The surface this nanobody covers, on a cupin domain-containing protein from Micrococcales, is built mostly from strands and loops, with a short stretch of helix. It mixes acidic side chains with small polar and hydrophobic ones. All structures and binding outcomes described here are computed predictions, not laboratory measurements.

The target sequence is: MLQATTIILEHTSIPPEQVVEGSPTTGLAVLVEGTPEIGVWEHTPGVSTDIEVDELHVVLAGDATLEIEGHETLYLVPGAIVRLTTGMRTTWTVRETLRKLYVA

The starting nanobody is: DVQLVESGGGLVQPGGSLRLSCAASGFTFSTYSMGWFRQAPGKEREFIGAISRSGGVTYYAVSEKGRFTISRDNSKNTLYLQMNSLRPEDTAVYYCAAARIAKITLLGQFPAYWGQGTLVTVSS

A model of the two together, with the target as the first chain:
Amino acid sequence: MLQATTIILEHTSIPPEQVVEGSPTTGLAVLVEGTPEIGVWEHTPGVSTDIEVDELHVVLAGDATLEIEGHETLYLVPGAIVRLTTGMRTTWTVRETLRKLYVA
Amino acid sequence: DVQLVESGGGLVQPGGSLRLSCAASGFTFSTYSMGWFRQAPGKEREFIGAISRSGGVTYYAVSEKGRFTISRDNSKNTLYLQMNSLRPEDTAVYYCAAARIAKITLLGQFPAYWGQGTLVTVSS
Repeated sequence: MLQATTIILEHTSIPPEQVVEGSPTTGLAVLVEGTPEIGVWEHTPGVSTDIEVDELHVVLAGDATLEIEGHETLYLVPGAIVRLTTGMRTTWTVRETLRKLYVA
Repeated sequence: DVQLVESGGGLVQPGGSLRLSCAASGFTFSTYSMGWFRQAPGKEREFIGAISRSGGVTYYAVSEKGRFTISRDNSKNTLYLQMNSLRPEDTAVYYCAAARIAKITLLGQFPAYWGQGTLVTVSS
């Protein structure tokens, strides 16, 4: 049995070209390798950009705004479920460390 | 046993071009995202960019300034790096890397397997 909310994640710095504000880091634990990939991801406070892949995720903790080019802005709090598709260009504005379980 | 073997490195004059290859074996190549890194003497390893499992999506670190192109041929289990307009600052050992990470922008942070590297020297 694993506790997705408490698994310790190894953090690294976000590449500077993806950082808009602050000095956020990301943490990742891959729980199931393959297709689909299942894991736990988190992002510390700050603003970053990304290019997405097909993914379903549920927010486990935190507070963030997710902007998706060409779509309405999403407000992310625990329990939020989001589907992302390949090629979406996103901006993550994280106010409290955002942790999610994802299937991609 | 996963193996990644880079080739195509060598000496090239400034302004020249070079194409690196990374031959993959020991795993199902098409199920891995792939990336290129380089390490100049005395510097930290630098992420160049990554390509999705299918080859349909690429991501490049801003530092390469549009001079490099990543591609892959899943039928030949091979990853490529086309480098154009080479400068002395591009002198480095170039590594390919593989990960089962779906999101290729994370590959720069979380690679799983590495090649041995191939030396590129840009000098007159």

Residues are numbered sequentially along each chain, not by an antibody scheme. Every change is made in the binder, in its CDR2 or CDR3 loop, and each trial is compared with the working design, the best so far. At first this is the starting nanobody, which cannot be placed on the target with confidence.

Trial 1 makes Q109->Y in CDR3, and one would expect the variant to bind more weakly than the working design. An amide gives way to a bulky aromatic ring, but neither version has a reliable placement, so contacts cannot explain the loss.

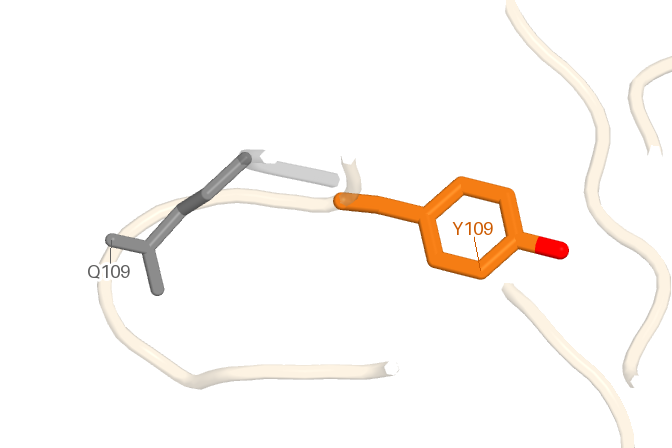
Q109->Y, with the old binder laid onto the new pose and no target residue near enough to draw; close-ups show old side chains in gray, new ones in orange and target residues in blue. Throughout, dashed lines are the polar contacts of just the one model drawn; the text goes by what most predictions agree on, which may be fewer bonds.

In trial 2, R53->G in CDR2 with K103->S in CDR3 is likely detrimental to binding. Two long, positive side chains are removed, which might reduce attraction to an acidic surface, though the binding geometry remains uncertain.

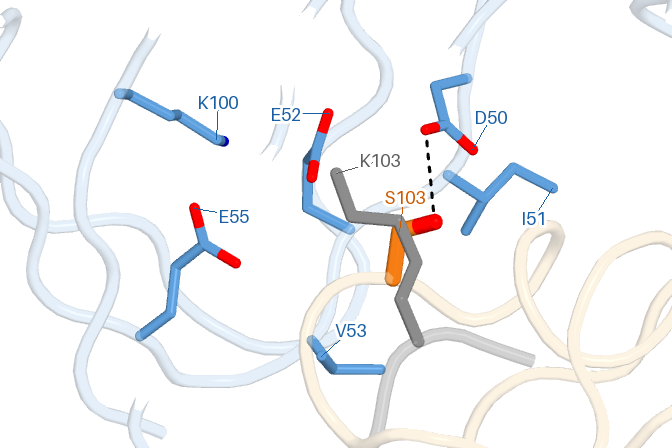
K103->S beside target D50, E52, E55 and K100.

Trial 3 combines K103->Q and F110->L in CDR3 and is predicted to underperform the working design. The loop gives up a charge and an aromatic ring, and there is no dependable complex to show which matters.

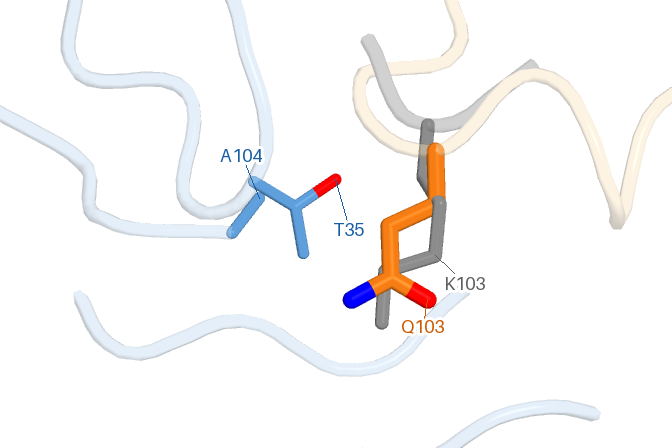
K103->Q near target T35 and A104, with the old binder laid onto the new pose.

For trial 4, R53->Q with I101->N in CDR3, the computed verdict is destabilizing for binding. Neutral amides replace a charged and a hydrophobic side chain, again without trustworthy contacts to interpret.

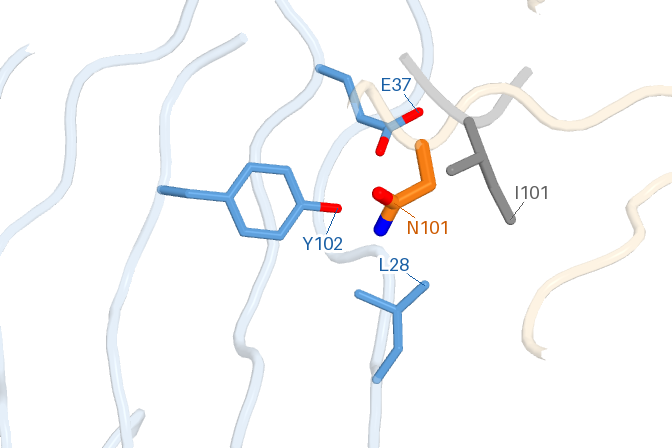
I101->N with target L28, E37 and Y102.

Trial 5 makes L106->D in CDR3, and weaker binding is expected. Aspartate is much harder to bury than leucine, a possible reason that the unsettled pose cannot confirm. The starting nanobody remains the working design.

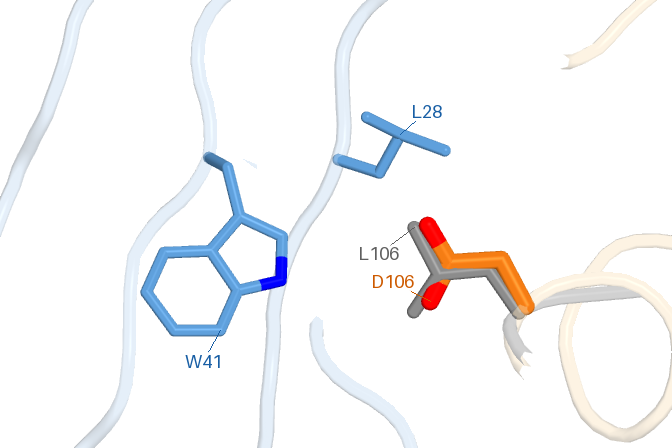
L106->D with target L28 and W41.

In trial 6, G56->D in CDR2 with G108->E in CDR3 is likely to be highly beneficial for binding. The binder now takes a definite position, with its E108 lying against target P15 and its D56 just brushing target T86. Charge pairing is no obvious explanation, since E108 sits near the similarly charged target E17. Replacing two flexible glycines may instead steady the loops while adding contact surface, although neither change can be credited separately. Both are carried forward.

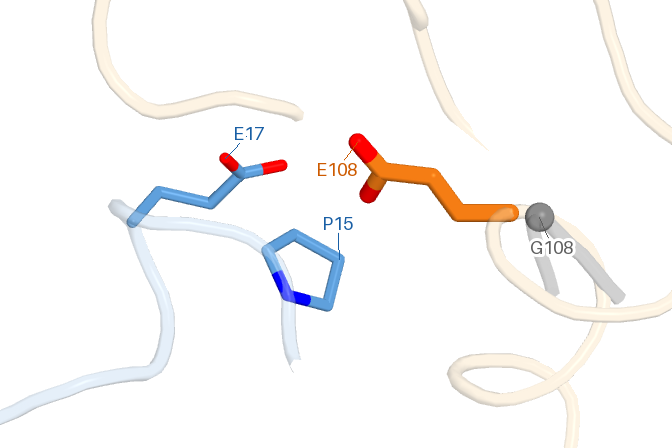
G108->E with target P15 and E17.

Trial 7, A112->G in CDR3, is predicted to roughly match the working design. Neither residue keeps a steady contact with the target, so the methyl group appears to matter little. Alanine stays.

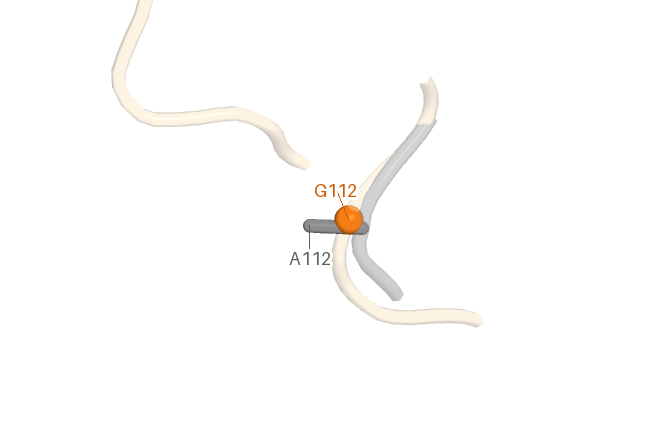
A112->G, with no target residue close enough to draw.

For trial 8, A102->R with F110->Q in CDR3, the computed verdict is strongly destabilizing for binding. In the working design, A102 makes a backbone hydrogen bond to target E37, and F110 rests on T26 and L28 of a target strand. The variant can no longer be placed reliably. Losing the ring's hydrophobic contact is a plausible cause, but the much larger arginine may contribute.

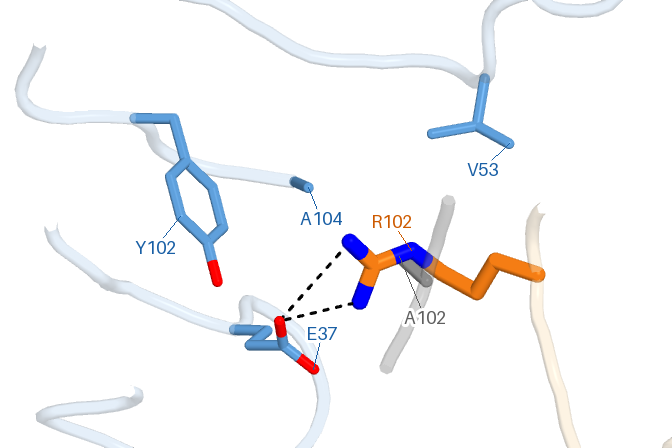
A102->R with target E37, V53, Y102 and A104.

Trial 9 makes R53->K, and one would expect tighter binding. Arginine forms a salt bridge with target E37, whereas lysine only grazes target G34 and E37, so the local contacts do not explain the gain. Elsewhere, binder K103 comes to lie against target E52, and binder F110 against target G27. The smaller side chain may let CDR3 seat better while preserving the positive charge. K53 joins the working design.

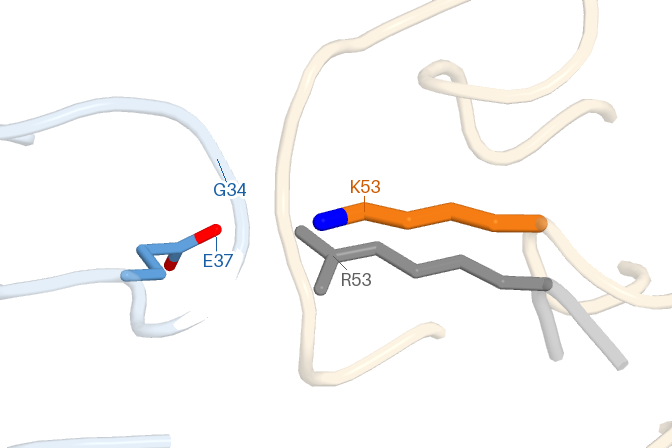
R53->K with target G34 and E37.

In trial 10, I101->V with F110->G is likely very detrimental to binding. Both original side chains touch target L28, and F110 also covers target T26 and G27. With one shortened and the other removed, the binder has no well-defined position, which suggests that this strand needs substantial hydrophobic cover.

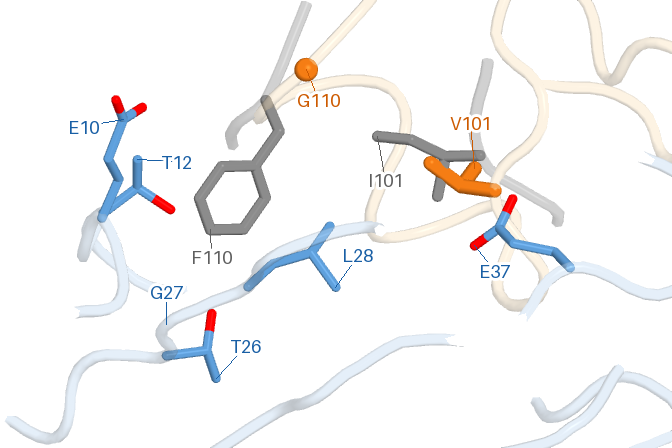
F110->G and I101->V around target T26, G27, L28 and E37.

Trial 11 pairs I101->M with T105->V in CDR3 and is predicted to fall far short of the working design. Beforehand, I101 touches target L28 and T105 hydrogen-bonds to target D50; afterwards the placement is uncertain. Valine resembles threonine in shape but lacks the hydroxyl, while methionine is longer and more flexible than isoleucine. Either difference could be responsible.

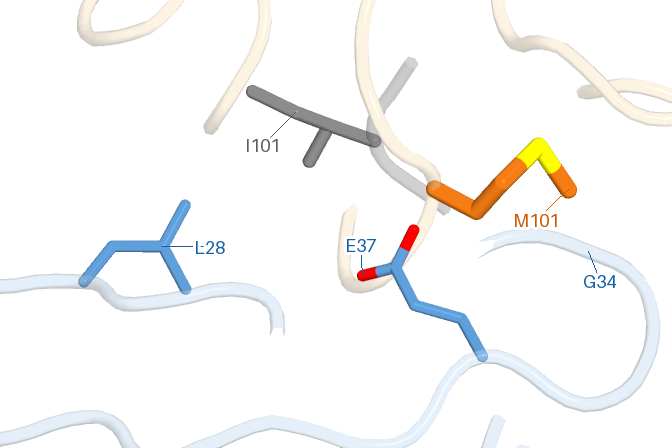
I101->M with target L28, G34 and E37.

For trial 12, K103->N with Q109->Y, the modelled effect on binding is strongly destabilizing. Binder K103 forms salt bridges with target D50 and E52, despite the nearby positive charge of target K100. Binder Q109 hydrogen-bonds to target T12 and to the backbone of T12 and S13, while lying against I14 and P15 in the same target loop. The variant has no reliable pose, plausibly because asparagine cannot supply the charge and tyrosine cannot reproduce the amide's hydrogen bonds.

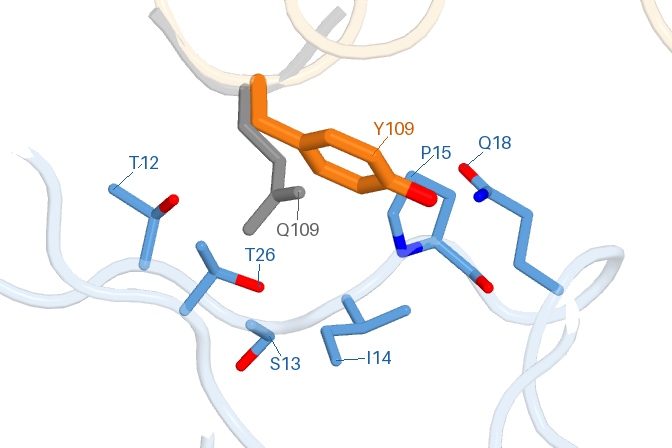
Q109->Y near target T12, S13, I14 and P15, with the variant laid onto the earlier design's pose.

Trial 13 makes L106->S and F110->Y, and one would expect weaker binding. L106 rests on target L28, whereas serine keeps no steady contact. Y110 still touches L28 and hydrogen-bonds to target T26, including its backbone, but no longer covers target G27. Binder I101, T105 and Q109 gain contacts with target E37, I51 and S13, respectively. However, binder R100 loses its salt bridge to target E33, and binder K103 and Q109 lose their close fit against target E52 and I14. The new contacts apparently do not repay these losses.

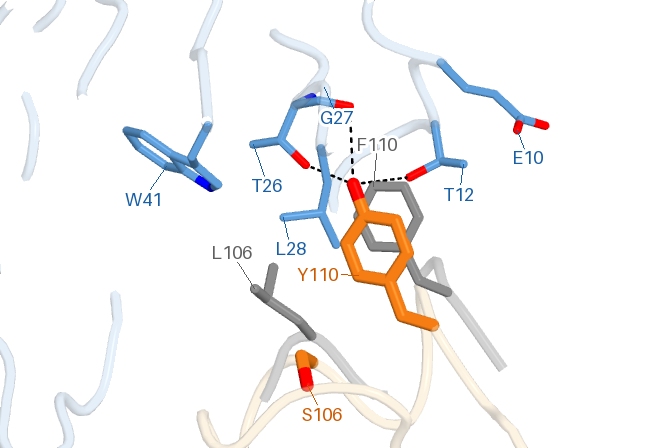
F110->Y and L106->S with target T26, G27, L28 and W41.

In trial 14, F110->Y alone is likely very detrimental to binding. Where phenylalanine spans target T26, G27 and L28, tyrosine keeps only L28. Binder K103, L106 and E108 also lose their packing against target E52, L28 and P15, respectively. One added hydroxyl seems enough to disturb the fit across the interface. The penalty is larger than when L106->S accompanies it, a reminder that the effect of a change can depend on its neighbours.

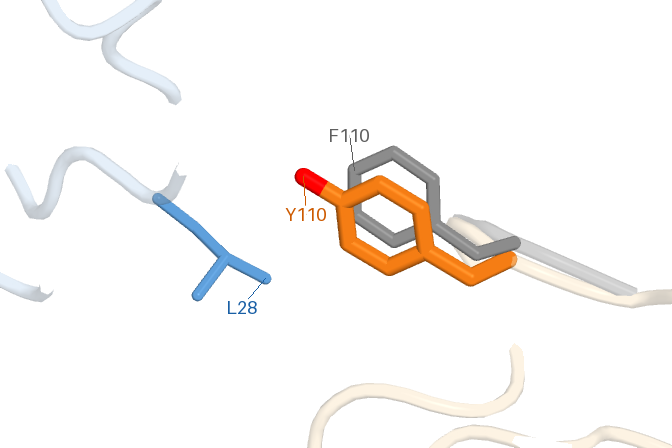
F110->Y beside target L28, with the old binder laid onto the new pose.

Trial 15, K53->S with A102->R, is predicted to underperform the working design by a wide margin. Serine loses the light contact that lysine makes with target G34 and E37. At binder position 102, the backbone hydrogen bond to target E37 gives way to a bond with the backbone of target A104. Binder R100 shifts its packing from target E33 to V30, and binder I101 reaches target E37, while binder Y59 and K103 no longer sit against target I51 and D50. The arginine may draw CDR3 into a poorer arrangement, though its effect cannot be separated from the loss of lysine.

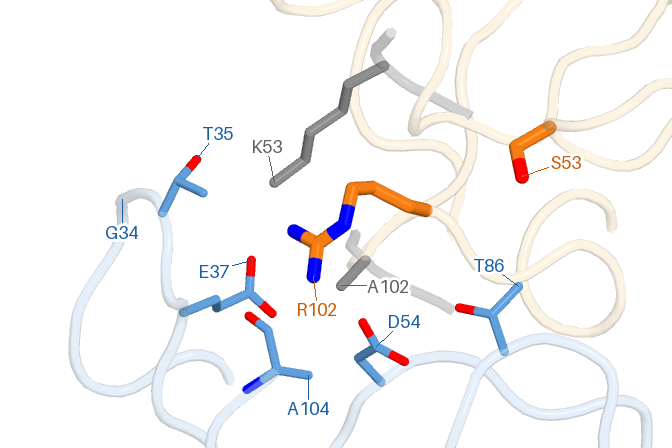
A102->R and K53->S with target G34, T35, E37 and A104.

For trial 16, Y59->F in CDR2 with I104->P in CDR3, the computed verdict is stabilizing for binding. F59 keeps the tyrosine's contact with target I51 and adds target Q18. P104 lightly meets target V53, where isoleucine has no steady partner. Binder V57 also gains contact with target I51, although binder I101 leaves target L28. Removing the hydroxyl may improve the nonpolar fit around I51, and proline may stiffen CDR3 in a suitable shape. Both changes enter the working design, with their separate contributions unknown.

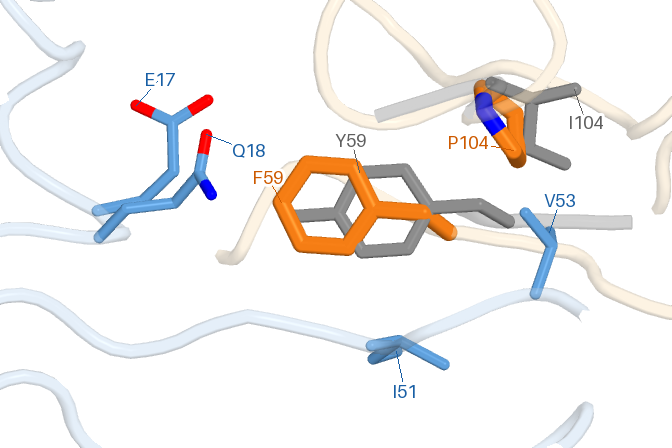
Y59->F and I104->P with target E17, Q18, I51 and V53.

Trial 17 makes E108->Q and F110->Q, and much weaker binding is expected. Q108 stays against target P15 and removes the like-charge pairing with target E17. Q110 touches target L28 and hydrogen-bonds to its backbone, but gives up the ring's contacts with target T26 and G27. Binder I101 regains L28, while binder Q109 loses its bond to the backbone of target T12 and its contact with target I14. Any relief of repulsion seems outweighed, perhaps by the loss of the ring and the loosening of its neighbour.

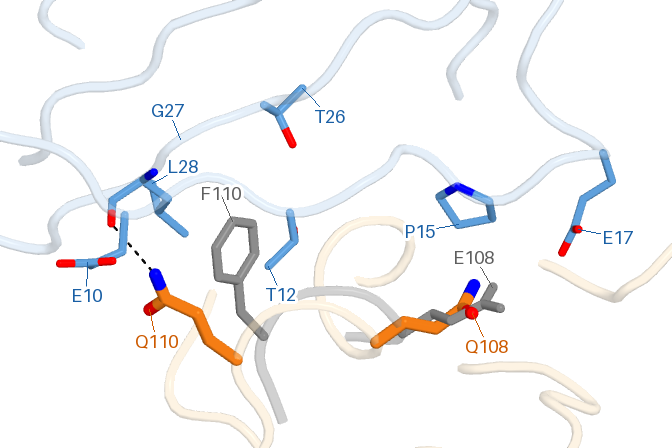
F110->Q and E108->Q with target P15, E17, T26, G27 and L28.

In trial 18, R100->F with Q109->H, both in CDR3, is likely very detrimental to binding. Binder R100 lies against target E33 and forms a salt bridge with it, and binder Q109 by now hydrogen-bonds to target T26 as well as T12 and S13. The variant has no dependable placement. Phenylalanine cannot pair with a carboxylate, and histidine, though polar, probably lacks the reach and geometry to replace glutamine.

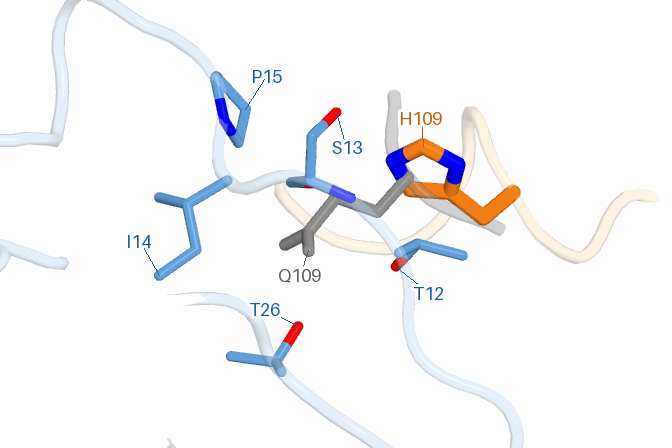
Q109->H with target T12, S13, I14, P15 and T26.

Trial 19, T105->V with L106->D, is predicted to fall far below the working design. T105 hydrogen-bonds to target D50 and L106 rests on target L28, whereas the variant cannot be positioned with confidence. The probable difficulty is a double mismatch, with a nonpolar group offered to a carboxylate and a charge offered to a leucine.

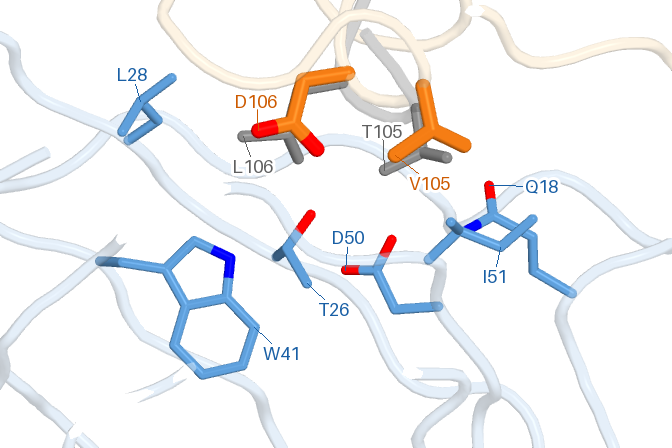
T105->V and L106->D with target L28, W41, D50 and I51.

The best design overall is the one from trial 16. It carries R53->K, G56->D, Y59->F, I104->P and G108->E, has a confidently modelled interface, and is predicted to bind far better than the starting nanobody.

Its sequence is: DVQLVESGGGLVQPGGSLRLSCAASGFTFSTYSMGWFRQAPGKEREFIGAISKSGDVTFYAVSEKGRFTISRDNSKNTLYLQMNSLRPEDTAVYYCAAARIAKPTLLEQFPAYWGQGTLVTVSS

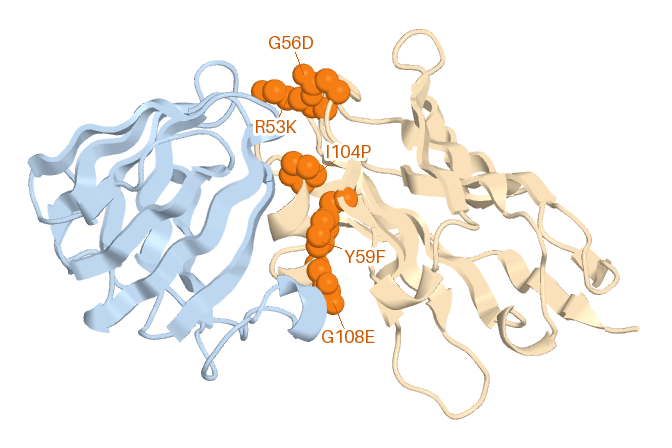
The whole final complex, with the target in pale blue, the binder in pale orange and the side chains that differ from the start as orange spheres.

Against this target, the predictions favor an interface carried mainly by CDR3. The target strand from T26 to L28 calls for hydrophobic cover, supplied by binder F110 and L106. The target loop from T12 to P15 suits a glutamine at binder position 109, whose amide can both donate and accept hydrogen bonds. The acidic residues call for positive or polar partners: binder R100 for target E33, binder K103 for target D50 and E52, and the hydroxyl of binder T105 for target D50. A small residue, binder A102, adds a backbone bond to target E37. Several of these preferences are inferred from paired changes and are less certain individually.

Around that core, the predictions favor nonpolar V57 and F59 in CDR2 against target I51, with P104 accompanying F59, and lysine over arginine at binder position 53. They also favor binder D56 and E108 together over glycines, resting on target T86 and P15. They disfavor tyrosine at binder position 109 or 110, aspartate at 106, and combinations that remove the ring of F110 or strip the acidic residues of their partners. An extra hydrogen bond or salt bridge is no guarantee of better predicted binding, because its value depends on how well the rest of the interface stays seated.